A helical phenylalanine is the landmark of this site on the bacterial YfcL family protein. It lies between a cluster of aspartates and a stretch of helix where glycines leave the backbone exposed. The binder here is a nanobody (VHH).

Target sequence: MLEKYEQVIDQWIEDIVNNGDDDALFASGYLQGHVAVVLAKLDDAQESDFAALENNMAECMALARKELEDADFALVQTAWLDLRDRLLA

Starting nanobody: QVQLVESGGGLVQPGGSLRLSCAASGRMFLVSAMNWVRQPPGKGLEWVSGIDRFGTDTTYADSVEGRFTIIRDNDKKMVYLQMTSLKTEDTAVYYCARTLPFSDTLEYEGQGTQVTVSS

Here is the predicted structure of the unmutated complex.
């Protein structure tokens, strides 16, 4: 499943490392940590459905809203929408 | 720029205990692995302990395992090093260091805190 998602995520990270600023580094670092946990959970459950990934990520985003200041959450949310679009492509 | 500020050092007898604190500022703390490193007198830096950004994976140098505990509090942006069974060889300046996302490099910003273990 998860091999194709991991390839997309690896490319997304590479783009940020090569071209990103501090905002991008923060947002992607925050997001990547949660995505890694979610993918591990889905792998253990033998689930590969994108809806399962998206539902678990929605929980992560709810936690992010509680943990982060509004400006920082907005960065993370924007990064998630970008990554999600890449995963669906 | 994020500042890392160490505190809690002091003079303690062998066998004693001490708790070091590291106060972090800025959002990058939340996405960084955190570490303690130390510099014994006249020697180079020696990695002591690390903790992942979530606080779930901790690692220790062999010389301190079983005696030191690294803890992080993400709400307060604090890292602690609980030291017990201290030995004279633990005498050093202790620094808090972070690893930014996607990097293996430790970053140091603080002055460190002196721990002296002596009779």
């Amino acid at each position: 499943m998860l091999e194709k998602y991991e390839q997309v995520i690896d490319q997304w990270i590479e783009d940020i490392v090569n071209n990103g600023d501090d905002d991008a580094l923060f947002a992607s670092g925050y997001l990547q940590g949660h995505v890694a946990v979610v993918l591990a959970k889905l792998d253990d459950a033998q689930e590969s459905d994108f809806a399962a990934l998206e539902n678990n990520m929605a929980e992560c985003m709810a936690l992010a809203r509680k943990e982060l200041e509004d400006a920082d959450f907005a960065l993370v949310q924007t990064a998630w929408l970008d990554l999600r679009d890449r995963l669906l492509a | 720029q994020v500042q890392l500020v160490e505190s809690g050092g002091g003079l303690v007898q062998p066998g004693g205990s001490l708790r070091l604190s590291c106060a972090a500022s800025g959002r990058m703390f939340l996405v960084s692995a955190m570490n303690w490193v130390r510099q014994p007198p006249g020697k180079g830096l020696e990695w002591v302990s690390g903790i992942d950004r979530f606080g779930t994976d901790t690692t220790y140098a062999d010389s301190v395992e079983g005696r030191f505990t690294i803890i992080r509090d993400n709400d307060k942006k604090m890292v602690y090093l609980q030291m017990t069974s201290l030995k004279t060889e633990d005498t050093a300046v202790y620094y808090c260091a972070r690893t930014l996302p996607f990097s293996d490099t430790l970053e140091y910003e603080g002055q460190g805190t002196q721990v002296t273990v002596s009779s």

All structures and binding outcomes below come from computation, with nothing measured. Numbering runs sequentially along each chain, without an antibody scheme. Each step mutates the best nanobody so far, called the reference.

## Step 1: Phe54→Leu

Binder Phe54, in CDR2, rests against target Gly33. With leucine there, predicted binding is diminished. Leu54 finds no lasting partner, perhaps because it falls short of the helix in this design. Phenylalanine stays.

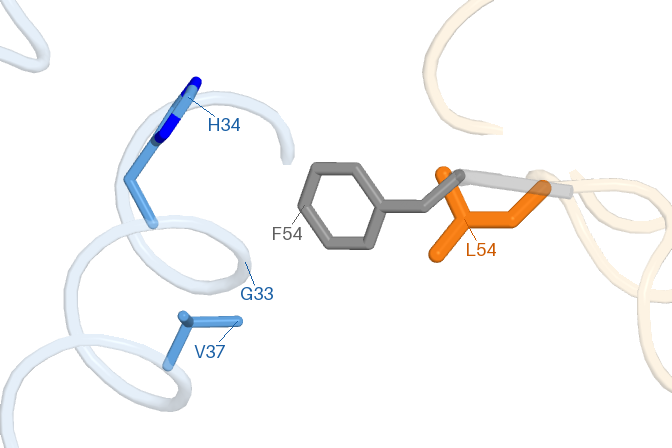
Phe54→Leu near target Gly33, His34 and Val37, with the old side chain gray, the new one orange and target residues blue. In every panel, a dashed line is a polar contact in that particular model; only those that persist from model to model count as bonds in the text.

## Step 2: Val31→Ile

Binder Val31, in CDR1, nestles among target Phe26, Gly29 and Tyr30. Following Val31→Ile, the modelled complex is about equally stable. Isoleucine keeps those partners, while some packing on target Leu25 and Ser28 disappears elsewhere. The extra carbon seems tolerated without adding anything, so valine remains.

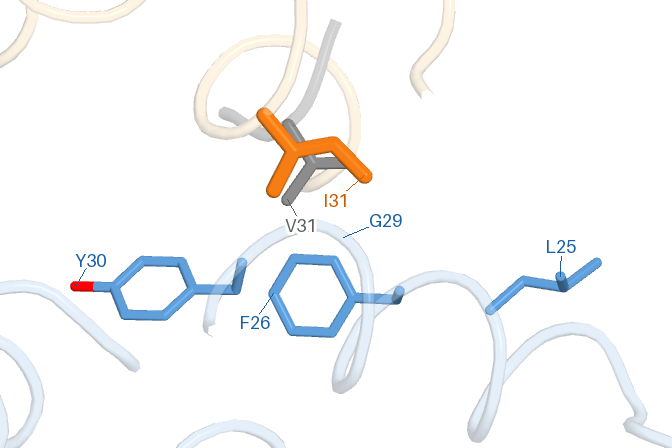
Val31→Ile beside target Leu25, Phe26, Gly29 and Tyr30.

## Step 3: Val31→Arg

Arginine now replaces that valine against target Phe26, Gly29 and Tyr30. If tested, it is expected to come out far behind the reference. No reliable bound arrangement emerges, and a long, charged side chain probably cannot settle between the aromatic rings.

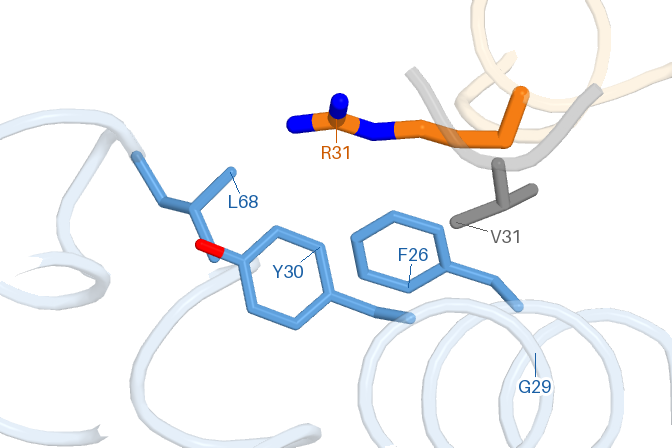
Val31→Arg with target Phe26, Gly29, Tyr30 and Leu68.

## Step 4: Arg53→Met

In CDR2, binder Arg53 leans on target Tyr30 and hydrogen bonds to its backbone. In the methionine mutant, computed binding is enhanced, making it the reference. Met53 only grazes target Gly29, Tyr30 and Gly33, so contacts don't explain the gain. Possibly, stripping water from arginine costs more than its hydrogen bond repays.

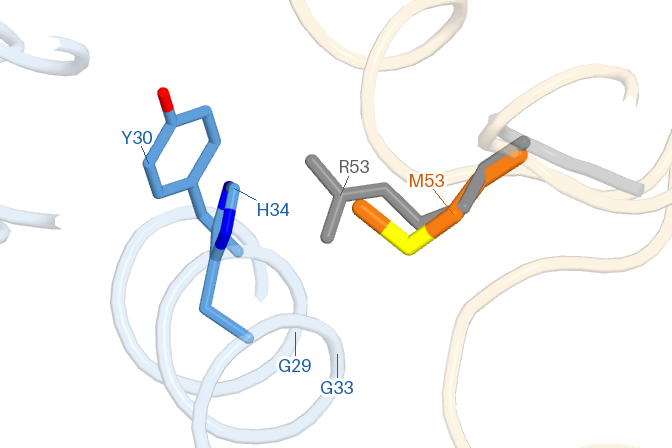
Arg53→Met alongside target Gly29, Tyr30, Gly33 and His34.

## Step 5: Arg27→Glu + Val31→Thr

Binder Arg27, in CDR1, forms salt bridges with target Asp23 and Asp72 and, like Val31, touches target Phe26. Following both mutations, the complex is predicted to be much less stable, with no dependable pose. Glutamate may repel the aspartates, and threonine may bury a hydroxyl unfavorably, but their effects can't be separated.

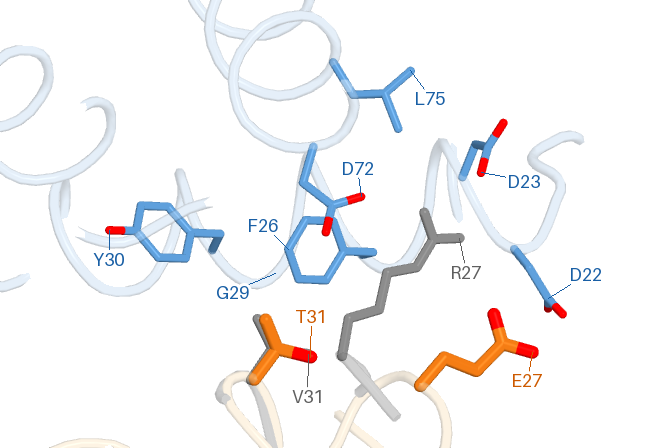
Arg27→Glu + Val31→Thr overlaid on the earlier pose, near target Asp23, Phe26, Tyr30 and Asp72.

## Step 6: Asp52→Asn + Phe102→Tyr

Binder Asp52 has no consistent target partner, whereas Phe102, in CDR3, fills a pocket of target Ile13, Val17, Leu25, Ser28, Gly29 and Gln32. In a test, this double mutant is expected to finish ahead, and both mutations carry forward.

Asn52 remains unengaged. Tyr102 retains the hydrophobic packing and adds hydrogen bonds to the target's Ser28 side chain and the backbone of Ser28 and Gly29. Those bonds plausibly explain the gain, although this step alone can't assign credit.

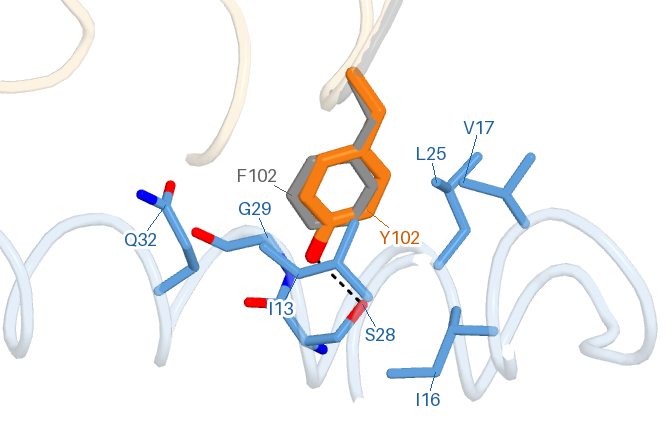
Phe102→Tyr among target Ile13, Val17, Leu25, Ser28 and Gly29.

## Step 7: Val31→Trp

Tryptophan takes the place of binder Val31 next to target Phe26, Gly29 and Tyr30. Predicted binding is greatly diminished, and the nanobody can't be placed with confidence. With isoleucine tolerated and arginine not, limited room is the likely explanation.

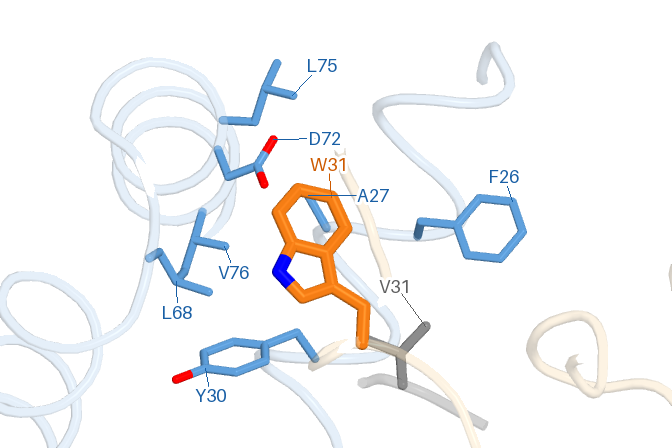
Val31→Trp near target Phe26, Tyr30, Leu68 and Leu75.

## Step 8: Phe54→Arg

In the current reference, binder Phe54 covers target Gly33, His34 and Val37. Following Phe54→Arg, the modelled complex is less stable. Arg54 keeps target His34 and forms a salt bridge with Glu67, but leaves Gly33 and Val37. Binder Asp75 also ends up near target Glu67, so lost packing and charge repulsion may outweigh the new bridge.

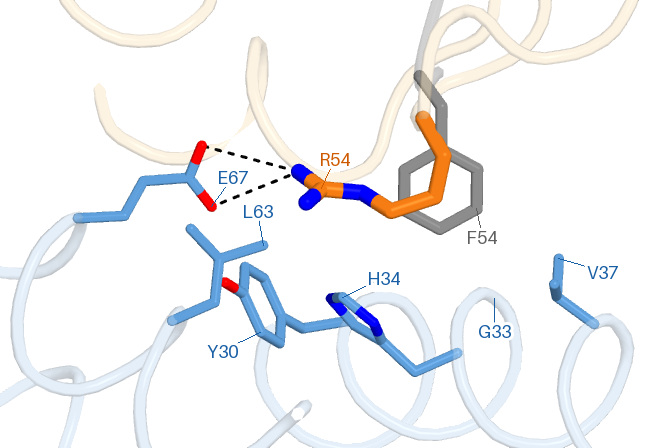
Phe54→Arg with target Gly33, His34, Val37 and Glu67.

## Step 9: Phe54→Ile

The same binder ring over target Gly33, His34 and Val37 becomes isoleucine. The prediction puts this mutant far behind the reference. Ile54 touches His34 and Val37 but misses Gly33. Branching close to the backbone may fit poorly here, though the contacts hardly account for so large a drop.

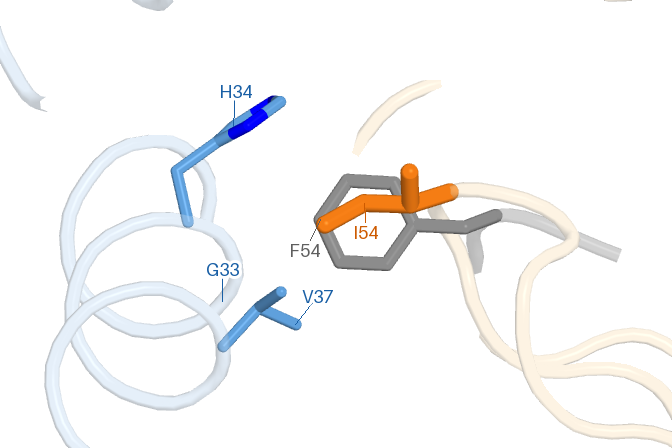
Phe54→Ile facing target Gly33, His34 and Val37.

## Step 10: Arg27→Tyr

Binder Arg27 pairs with target Asp23 and Asp72, lies on Phe26 and now hydrogen bonds to the backbone of Asp22. In the tyrosine mutant, computed binding is sharply diminished, leaving no trustworthy pose. A neutral ring presumably can't stand in for a flexible cation among these acids.

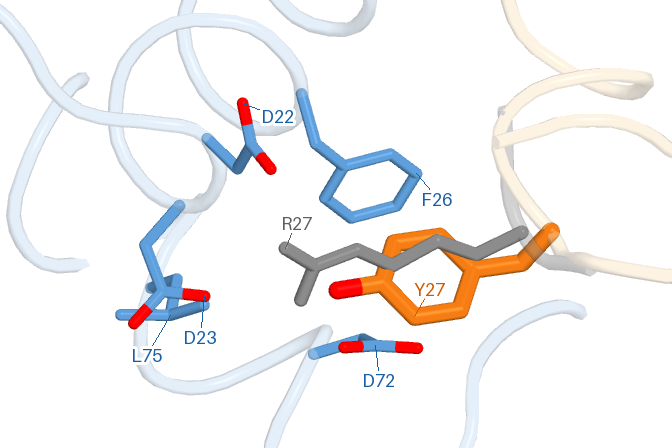
Arg27→Tyr overlaid on the earlier pose, beside target Asp22, Asp23, Phe26 and Asp72.

## Step 11: Leu100→Gly + Tyr102→Phe

Binder Leu100 makes no persistent target contact, while Tyr102 hydrogen bonds to target Ser28 and Gly29. After these mutations, the predicted complex is less stable, and neither is kept. Phe102 occupies the pocket without hydrogen bonds, and Gly100 stays unengaged. The missing hydroxyl is a reasonable suspect, but glycine could also loosen CDR3.

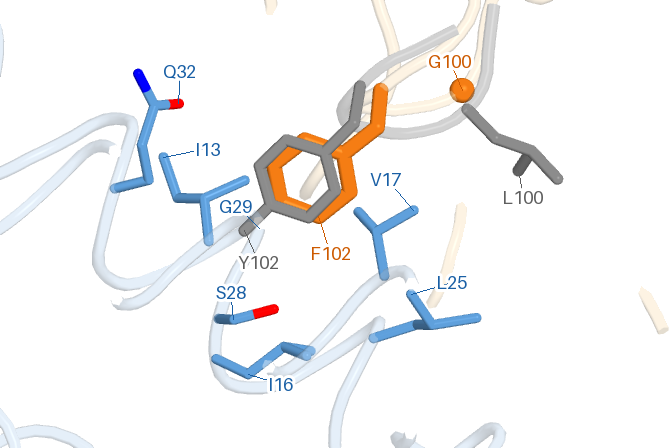
Leu100→Gly + Tyr102→Phe with target Ile13, Val17, Leu25, Ser28 and Gly29.

## Step 12: Tyr102→Asn

The ring of binder Tyr102 sits against target Ile13, Val17, Leu25 and Ser28. If asparagine is tested, it is expected to trail the reference badly. Asn102 retains only Val17 and hydrogen bonds to target Gln32, while binder Met28 and Pro101 lose target Leu25. A small amide apparently leaves too much of the pocket empty.

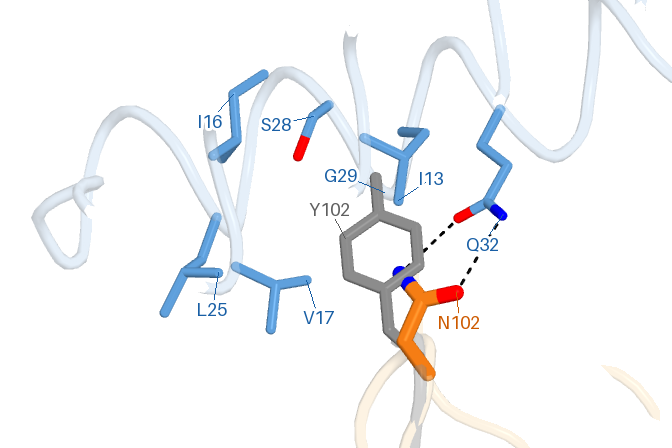
Tyr102→Asn among target Ile13, Val17, Leu25, Ser28 and Gln32.

## Step 13: Met28→Trp

Binder Met28, in CDR1, lies across target Leu25 and Phe26. With tryptophan, predicted binding is enhanced, and this becomes the reference. Trp28 holds the same partners and extends to target Asp22. Its broad ring probably covers enough helix to offset the packing that binder Arg27 loses on target Asp23, and Pro101 on target Leu25.

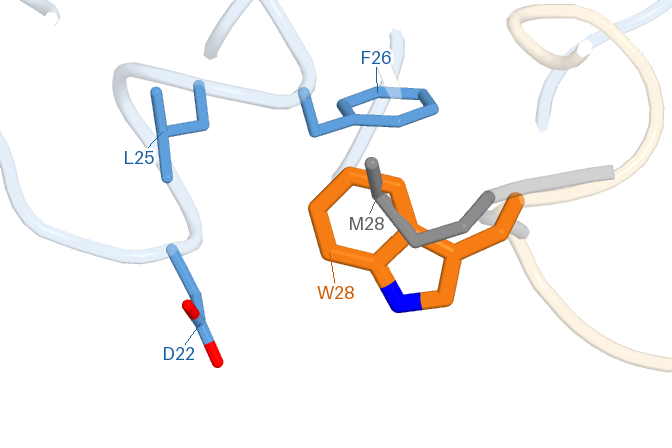
Met28→Trp against target Asp22, Leu25 and Phe26.

## Step 14: Arg27→Ile + Leu30→Arg

Binder Arg27 bridges target Asp23 and Asp72, and nearby Leu30 touches target Glu67. Following both mutations, the computed complex is far less stable and its geometry uncertain. Losing the salt bridges would fit the other results at position 27, but Arg30 may contribute too.

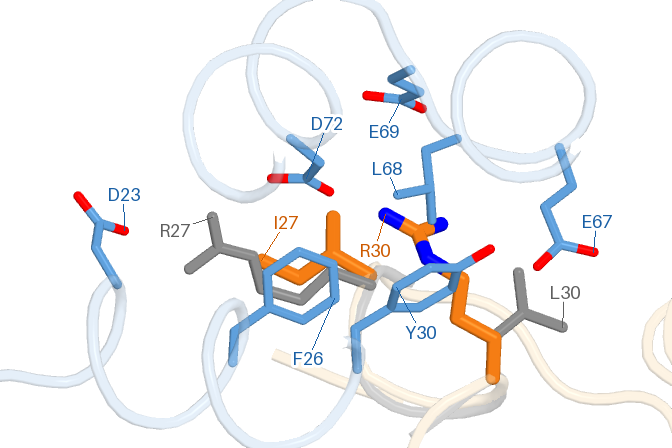
Arg27→Ile + Leu30→Arg overlaid on the earlier pose, near target Asp23, Phe26, Glu67 and Asp72.

## Step 15: Phe54→Leu

This mutation returns with binder Phe54 now spanning target Gly33, His34 and Val37. It is predicted to come out about level with the reference, which keeps phenylalanine. Leu54 reaches His34 and Val37 this time, and binder Met53 picks up target Tyr30. That may be why leucine is tolerated here but not in step 1: a mutation's effect depends on its background.

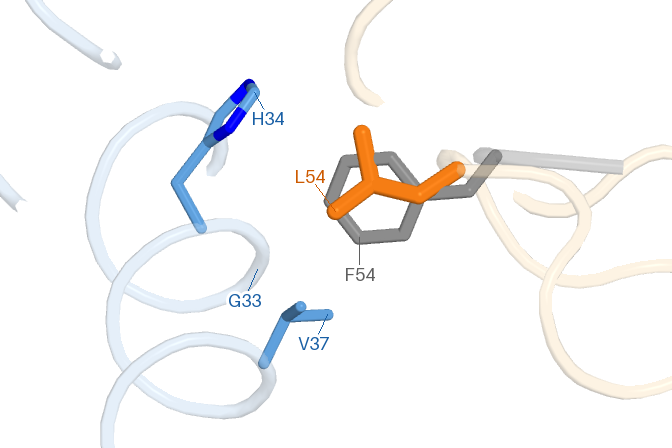
Phe54→Leu next to target Gly33, His34 and Val37.

## Step 16: Asn52→Asp

Binder Asn52, which has no regular target partner, reverts to aspartate. Modelled binding is essentially preserved, and Asp52 is just as unengaged. The reference keeps asparagine, but the reversal points to Tyr102 as the source of the gain in step 6.

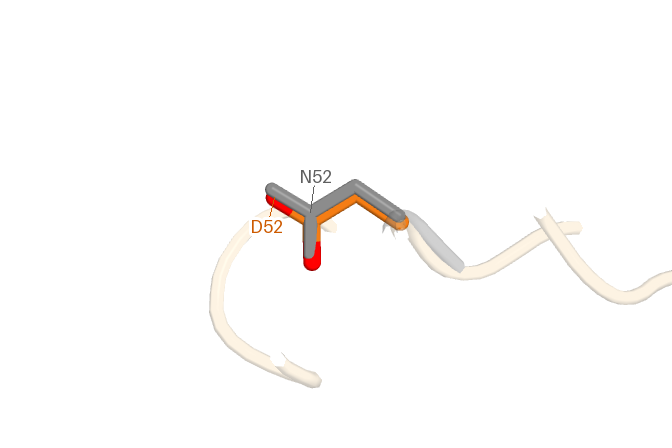
Asn52→Asp, with no target residue close enough to draw.

## Step 17: Arg27→Asn

Binder Arg27 still lies on target Phe26 and pairs with Asp23 and Asp72. Following Arg27→Asn, the predicted complex is much less stable. Asn27 touches Phe26 and Asp72, even hydrogen bonding to the latter, but the salt bridges are gone. This suggests that polarity can't replace positive charge here.

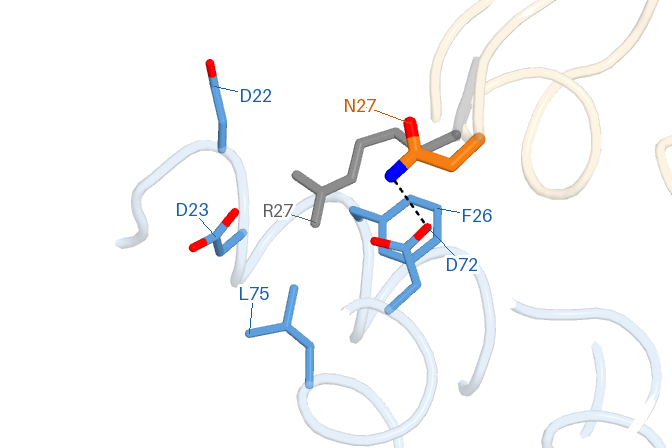
Arg27→Asn beside target Asp23, Phe26 and Asp72.

## Step 18: Asp104→Thr

Binder Asp104, in CDR3, has no sustained contact with the target. If threonine is tested, it is expected to roughly match the reference. Thr104 finds no partner either, which probably explains the tie, and aspartate stays.

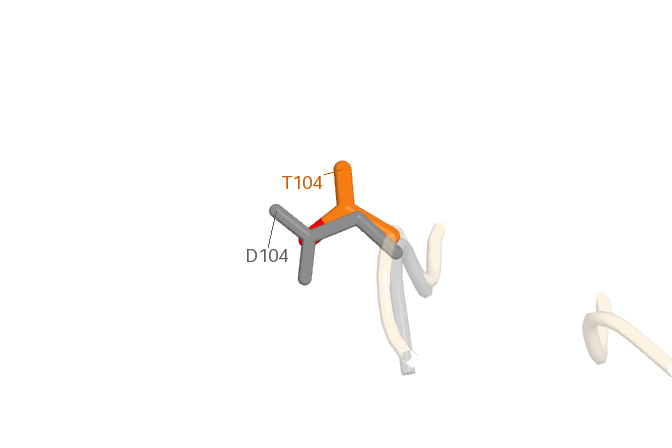
Asp104→Thr, with no target residue within drawing range.

## What the predictions favor

The best design comes from step 13 and carries Met28→Trp + Asp52→Asn + Arg53→Met + Phe102→Tyr. Its interface is confidently modelled, and its predicted binding is far better than that of the starting nanobody.

Final nanobody: QVQLVESGGGLVQPGGSLRLSCAASGRWFLVSAMNWVRQPPGKGLEWVSGINMFGTDTTYADSVEGRFTIIRDNDKKMVYLQMTSLKTEDTAVYYCARTLPYSDTLEYEGQGTQVTVSS

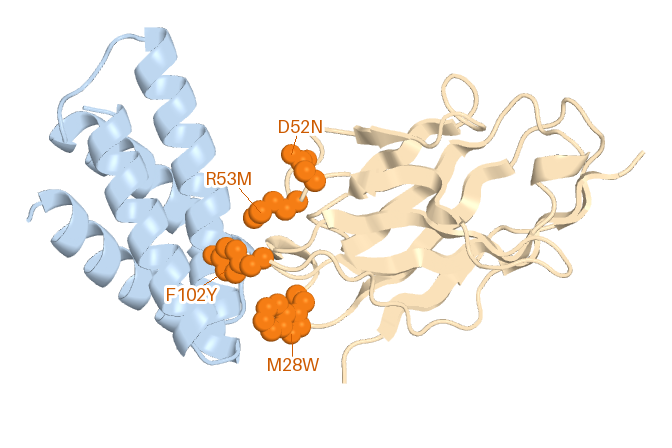
The final complex, with the target pale blue, the binder pale orange and side chains that differ from the start as orange spheres.

The predictions favor a binder with arginine at 27 to meet target Asp23 and Asp72, tryptophan at 28 across target Leu25 and Phe26, and tyrosine at 102 to fill the hydrophobic pocket while hydrogen bonding to target Ser28 and Gly29. Binder position 31 suits a compact hydrophobe, valine or isoleucine, and methionine is preferred to arginine at 53. Phenylalanine is the most dependable choice at 54, with leucine matching it only in the later background. The swaps tried at 52 and 104 appear to matter little.

The same predictions argue against removing the charge at 27, putting long or bulky side chains at 31, using isoleucine or arginine at 54, or trading the ring at 102 for a small polar group.